Biochemist: The target is a DUF4288 domain-containing protein from Actinomycetes: MSDQVGGWYSVRCIFRWTTWQDTPFEERILLWQAQSLRDAIALAESEAREYAQGNQVDYVGLAQAYALPTANEIGSGVEVFSLLRDSELPPDEYLSSYFDTGRERLGDLDPEDA

The starting nanobody, numbered sequentially along its chain, is: EVQLQASGGGLVQPGGSLRLSCAASGITYIPSHTSWYRQAPGKQREVVATIFSSGQTLYQDSVEGRFTISRDMAKNTVYLQMNSLKPEDTAVYFCNAFITYGSSKNYWGQGTQVTVSS

Structure prediction before any mutation:
């Protein structure tokens, strides 16, 4: 039997808030300590179902699972996500097509943006 | 031990205002989200408003523009400002927080009664 504590994994699960007229999607990324990617996914999906049961939101599915390149501790500067995406878009169009689309909901956290 | 304490309910006339408070104790990190639910007699509990750790908010259509959810991080308290109250807003209001440190858990406060009647 391995005597290692287990690795760290980042898992993104997708949810939809279906009791609302606009039915927005929510993406949640959680970190899990586990013996394998398979075990981390099982932990993440168990949490996702609990999250959905306690709130009026549906669990849609798992988007990504990622083994972190860290040993034992999560700290400042730890990489928790890395994705390569093929695209022919120029950089500014890439950002506005995938990230700052104008369709992200925003809170009132920065009064200078008001 | 995590505890949520909801307060601020009462009896008001239509068109009136109330501010509900949900004070959290026993937490180390802010919740993933905090929500206000309401339950009228004989009806299912329904979510009214949600504020996420990011500061993003969701509102039920029937309250949007009348209710505002907000957070005071220093006091670990989430508020629901309810304006232009209508008789159909009459319900017991509950706060709920989803907290992910350790194991993920939903926590519920005690209900506070809101009655809108002339």

Structural biologist: None of these binders has been made or tested, so structures and outcomes alike are predictions.

Biochemist: In the binder's CDR3, F98 rests against target E47, E50 and Y51. Would F98N tighten or loosen the grip?

Structural biologist: Neither, the predictions suggest, so the starting design remains our baseline. The variant has no reliable pose to explain the tie.

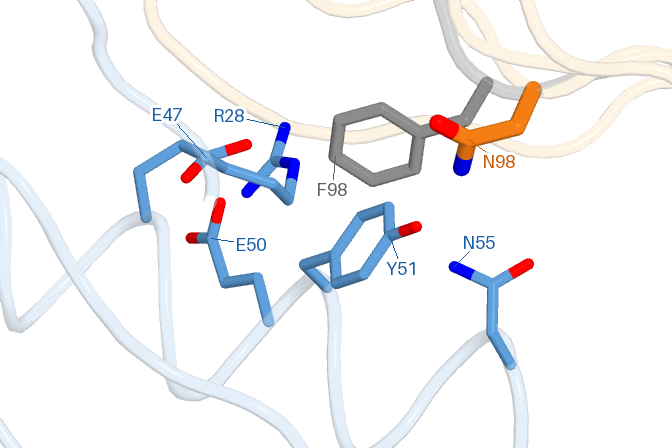
F98N near target R28, E47, E50, Y51 and N55, with the old side chain gray, the new one orange and target residues blue. Only one of the repeated predictions is pictured each time, with dashes for its possible hydrogen bonds; the text goes by what most predictions agree on, which may be fewer bonds.

Biochemist: Binder G55, in CDR2, grazes target G107 and D108. Will the target be bound less tightly after G55Y?

Structural biologist: Yes, less tightly, as modelled. The pose is uncertain, but a bulky ring may crowd that target loop.

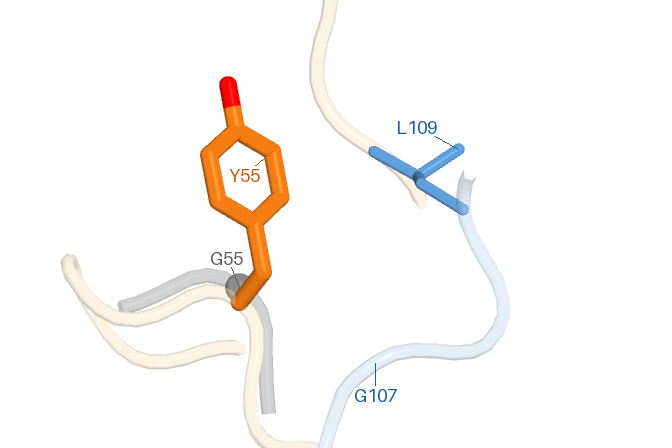
G55Y beside target G107 and L109.

Biochemist: Binder S54 in CDR2 has no steady contact, while S104 in CDR3 hydrogen-bonds to target E47. True or false: S54G/S104E would outperform the baseline.

Structural biologist: False, it is predicted to underperform. Glutamate might repel target E47, though with two swaps and no dependable pose, the cause stays open.

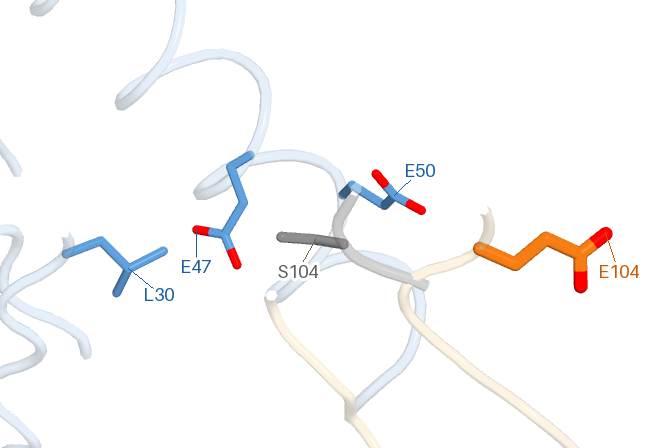
S104E, laid onto the earlier design's pose, near target L30, E47 and E50.

Biochemist: S54V/T100D changes that same CDR2 serine and a CDR3 threonine that brushes target R28 and E47. Does affinity go up or down?

Structural biologist: Down, by prediction. The new contacts are unclear. An acid near target E47 may be unwelcome, but the valine could also be responsible.

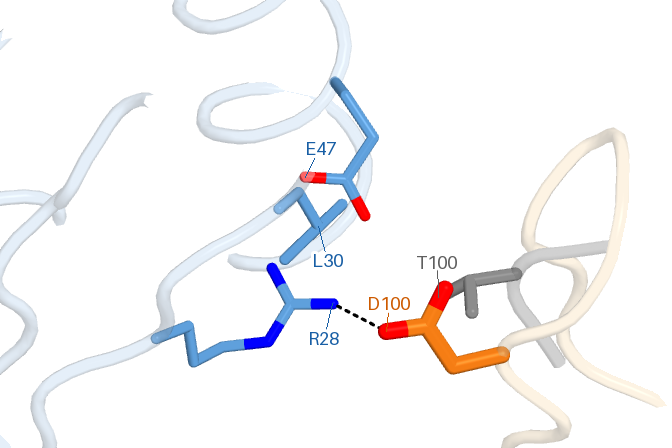
T100D near target R28, L30 and E47.

Biochemist: Would S104D alone, replacing the serine bonded to target E47, tighten or loosen the grip?

Structural biologist: Loosen it, the modelling says. There is no trustworthy pose, but repulsion from the target helix carrying E47 and E50 would fit both acidic swaps here.

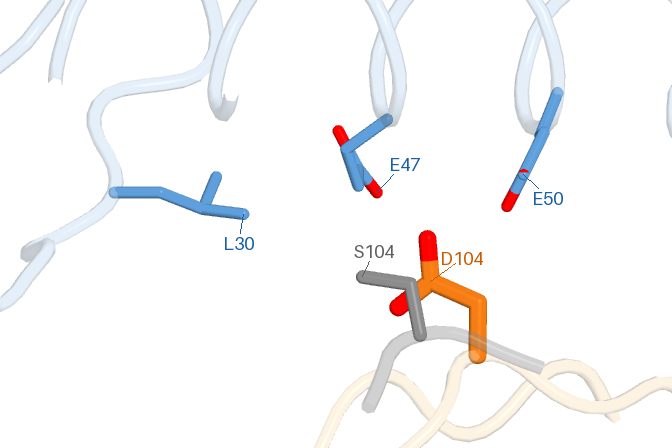
S104D near target L30, E47 and E50.

Biochemist: The binder's Q56, in CDR2, lies against target R105 and L106. Will binding be weaker after Q56L?

Structural biologist: No, it is predicted to be stronger, and Q56L joins the baseline. Leucine keeps the contact with target R105, perhaps suiting the hydrocarbon part of that arginine. Elsewhere, binder N106 gains a backbone hydrogen bond to target E50, while binder L58 leaves target W17.

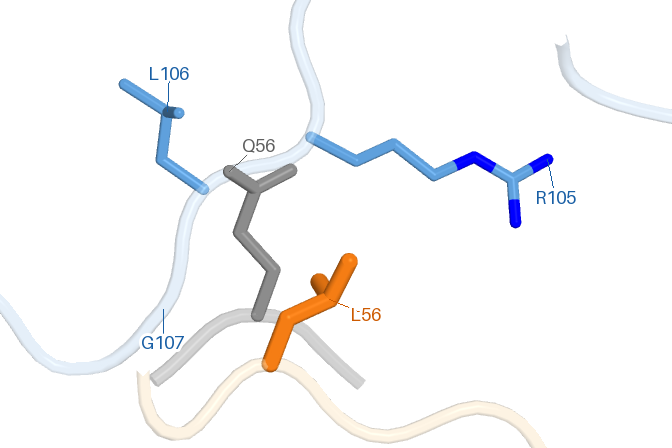
Q56L beside target R105, L106 and G107.

Biochemist: Back to binder F98, by the target's Y51 helix. True or false: F98L would beat this baseline.

Structural biologist: False, it is expected to bind less well, and its placement is uncertain. Since asparagine ties earlier, losing the ring is not a sufficient explanation.

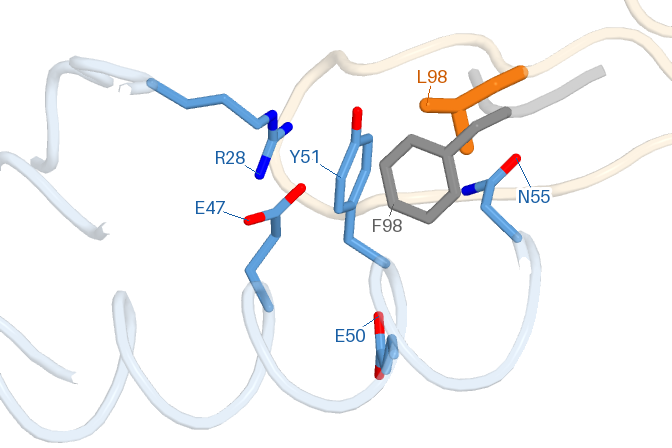
F98L near target R28, E47, E50, Y51 and N55.

Biochemist: In CDR2, F52 leans on target W17, and G55 skims target G107. Which way does F52G/G55A push affinity?

Structural biologist: Far down, in the predictions, with no clear pose. Removing an aromatic partner for target W17 is a plausible cost, but this step cannot separate the swaps.

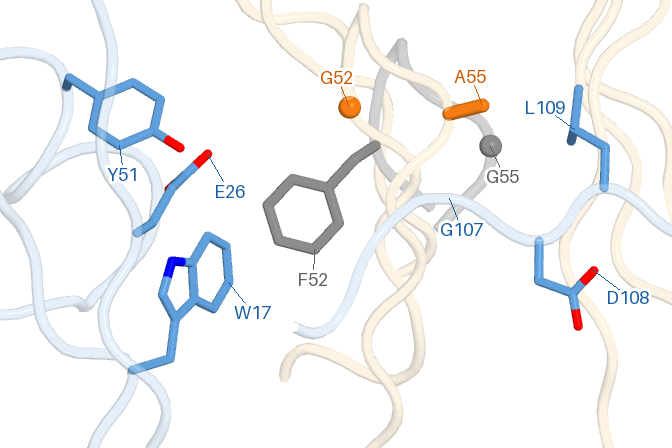
F52G/G55A with target W17, E26, Y51 and G107 to L109.

Biochemist: Binder S35, in CDR1, hydrogen-bonds to the target's Q56. Would S35P tighten or loosen the hold?

Structural biologist: Loosen it, as computed. Proline makes no steady contact, and the hydrogen bonds from binder Y37 to target Q56 and binder N106 to target E50 also go. Lacking both a hydroxyl and a backbone NH, proline probably disturbs the local structure as well as the contact.

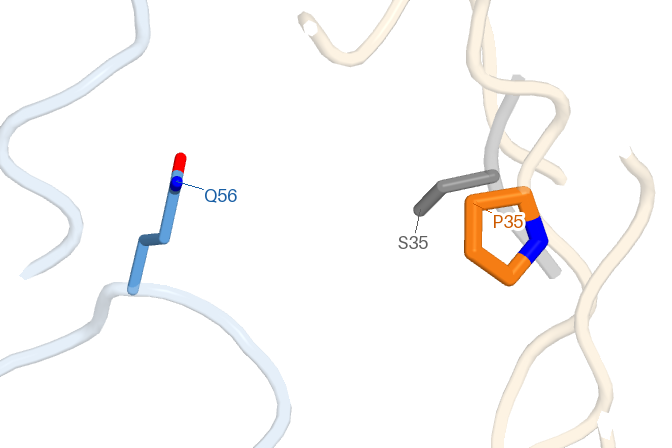
S35P beside target Q56.

Biochemist: In CDR2, T50 touches target W17 and W20 and hydrogen-bonds to target Q56, while binder S54 pairs backbone to backbone with target D108. Will the target be held less tightly after T50L/S54W?

Structural biologist: No, more tightly by prediction, so both are carried forward. Binder L50 sits against the two tryptophans, and W54 covers target L106 and G107. Added nonpolar contact may outweigh the lost hydrogen bonds, though neither swap can take sole credit. Other contacts shift too, with binder N106 bonding to the backbone of target G54.

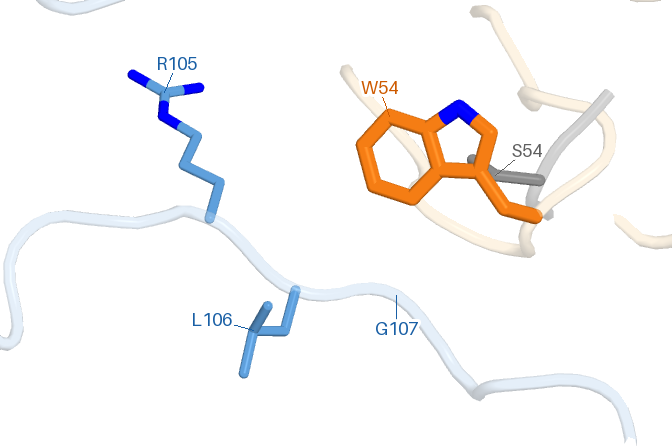
S54W beside target R105, L106 and G107.

Biochemist: Binder L56 meets target R105, and binder L58 meets target W20. True or false: L56T/L58I would outperform the baseline.

Structural biologist: False, its predicted binding is far worse. T56 hydrogen-bonds to the target backbone at R105 and G107, and I58 reaches target W17 and W20. However, binder L50 loses target W20, W54 loses target G107, and N106 loses its bond to target G54. The two beta-branched side chains may unsettle their neighbours.

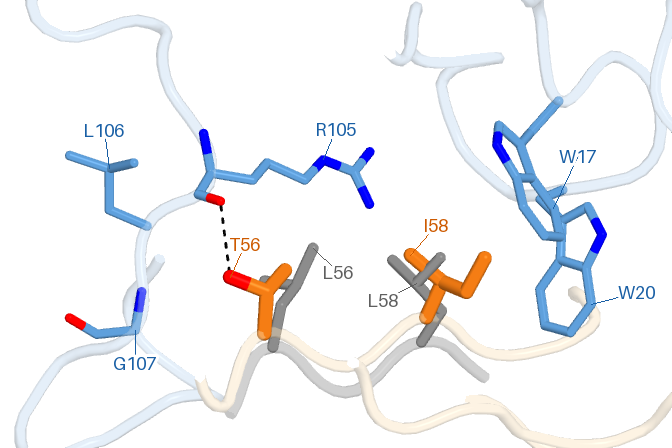
L56T/L58I with target W17, W20 and R105 to G107.

Biochemist: Binder T100 only just reaches target R28. What's your view: does T100S push affinity up or down?

Structural biologist: Up, as modelled, and it enters the baseline. Serine hydrogen-bonds to target R28, although binder N106 loses its bond to target G54. Dropping the methyl group may let the hydroxyl aim better.

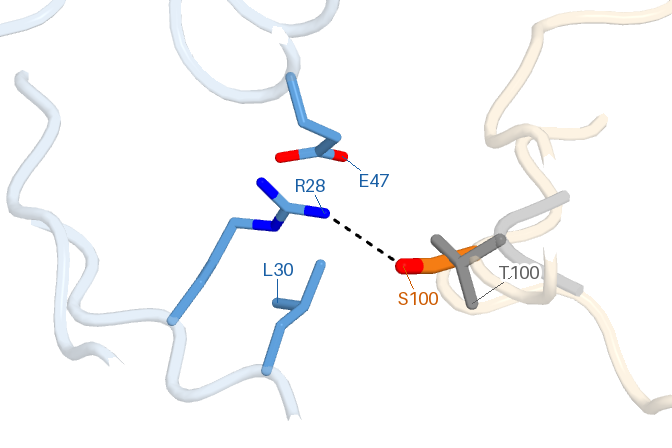
T100S near target R28, L30 and E47.

Biochemist: H33 in CDR1 hydrogen-bonds to target Y51, and binder F98 now lies against target R28 and Y51. Would H33I/F98N tighten or loosen the grip?

Structural biologist: Tighten it, the predictions say, and both are kept. I33 nestles against target W17, Y51 and N55, and N98 touches the latter two. Binder Q60 reaches target W20, S100 bonds to target E47, and S104 gains a backbone bond to target E50. F98N alone ties in the starting design, so the gain may come from isoleucine or from the combination in this newer setting.

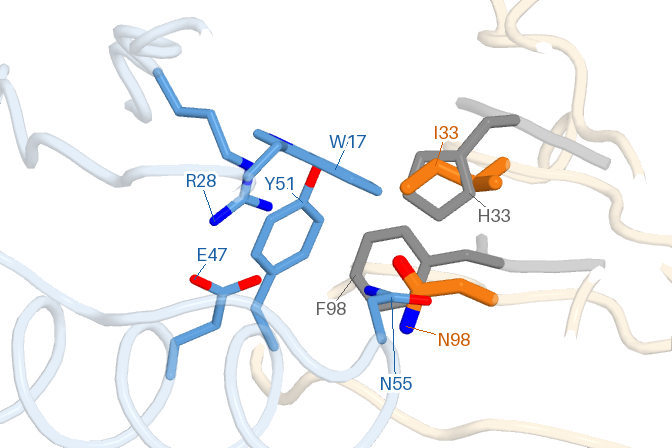
H33I/F98N with target W17, R28, E47, Y51 and N55.

Biochemist: Binder L50 contacts target W17 and W20, and binder W54 rests on target G107. Will binding weaken after L50T/W54I?

Structural biologist: Yes, the predicted loss is large. T50 keeps only target W20, I54 merely grazes target L106 to D108, and binder Q60 loses target W20. Thinner nonpolar coverage at one or both sites is the likely cause.

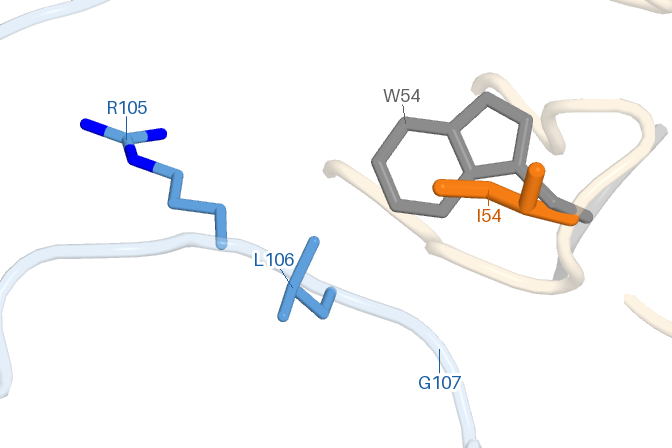
W54I beside target R105, L106 and G107.

Biochemist: Binder G55 lightly touches target G107 and D108. True or false: G55D would bind better than the baseline.

Structural biologist: False, they are expected to tie, so glycine stays. Aspartate contacts target D108, but their like charges may cancel any benefit.

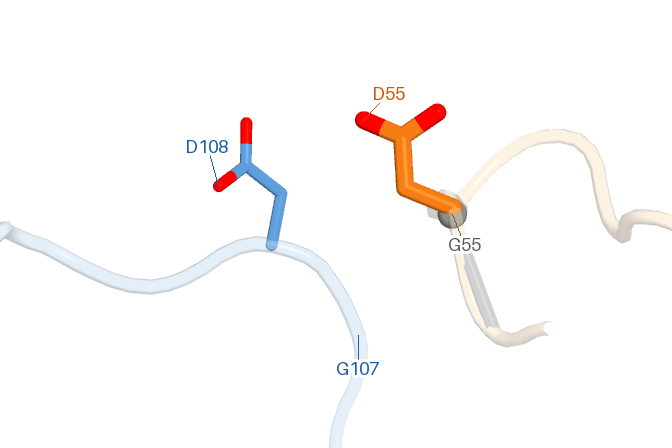
G55D beside target G107 and D108.

Biochemist: G102 in CDR3 brushes target W32 and E47. Does G102K move affinity up or down?

Structural biologist: Neither direction, it seems from the modelling, and the baseline stands. Lysine makes the same faint contacts, apparently without a salt bridge, while binder I33 loses target N55.

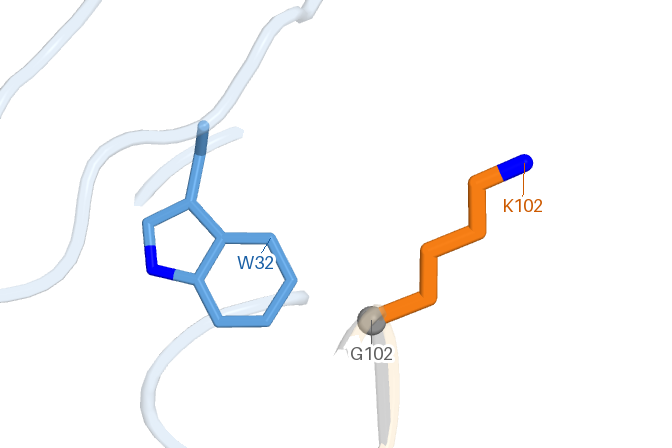
G102K near target W32.

Biochemist: Binder L50 sits on target W17 and W20, and binder S100 bonds to target R28 and E47. Would L50Y/S100N tighten or loosen the hold?

Structural biologist: Loosen it, by prediction. Y50 keeps both tryptophans, and it and binder N98 gain hydrogen bonds to target N55. But N100 makes neither of serine's bonds, binder I33 loses target N55, and Q60 loses target W20. The missing serine bonds may matter most, though the swaps are not separated.

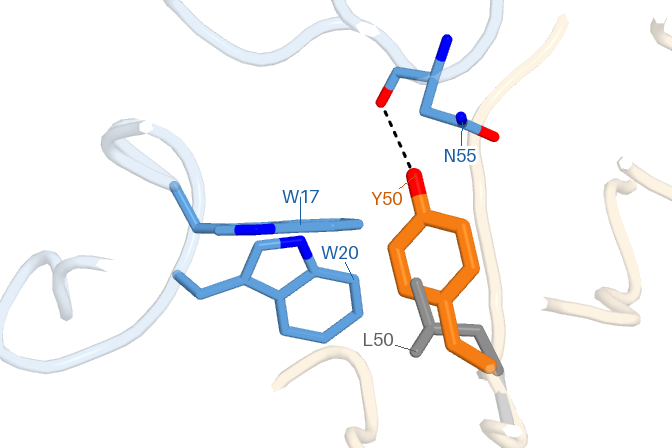
L50Y with target W17, W20 and N55.

Biochemist: Binder S104 lies along target E47, E50 and Y51, with a backbone bond to E50. Will the target be bound less tightly after S104H?

Structural biologist: Yes, less tightly, as computed. Histidine touches the same residues without that bond. Binder L58 gains target W17, but I33 loses target N55, and N98 loses target Y51 and N55. The larger side chain may nudge CDR3 away from the helix.

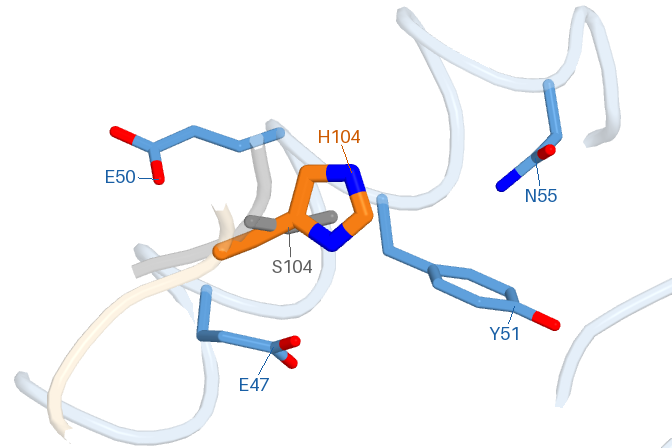
S104H near target E47, E50, Y51 and N55.

Biochemist: Which design comes out best overall?

Structural biologist: The one carrying H33I/T50L/S54W/Q56L/F98N/T100S. It has a confidently modelled interface and is predicted to bind far better than the start: EVQLQASGGGLVQPGGSLRLSCAASGITYIPSITSWYRQAPGKQREVVALIFSWGLTLYQDSVEGRFTISRDMAKNTVYLQMNSLKPEDTAVYFCNANISYGSSKNYWGQGTQVTVSS

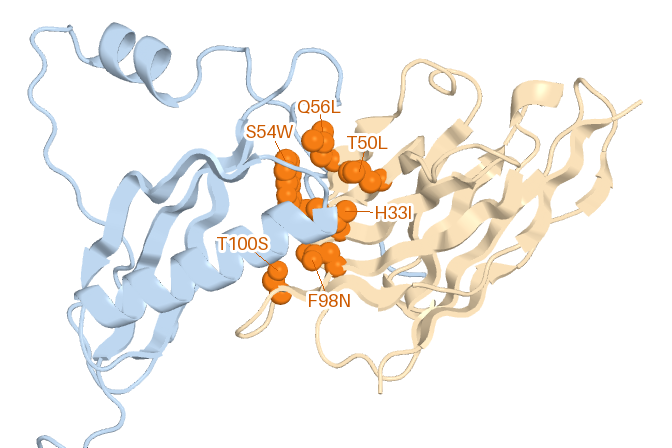
The final complex, with the target pale blue, the binder pale orange and side chains that differ from the start as orange spheres.

Biochemist: So what does this target want from a binder?

Structural biologist: The predictions favor nonpolar cover for target W17, W20 and Y51, supplied by binder I33, V47, L50, F52 and L58. Along the target's R105 to G107 loop, they favor a large aromatic at binder position 54 and leucine at 56. Several of these preferences rest on paired swaps, and V47 is never varied.

In CDR3 they favor compact polar residues: N98 against target Y51 and N55, S100 bonding to target R28 and E47, S104 beside target E50, and N106 bonding to target G54 and N55.

They disfavor an acid or histidine at binder position 104, proline at 35, tyrosine at 55 and leucine at 98. The largest predicted losses come from paired swaps that shrink or reshape the nonpolar side chains of CDR2, even when new hydrogen bonds appear, so that surface is the one to preserve.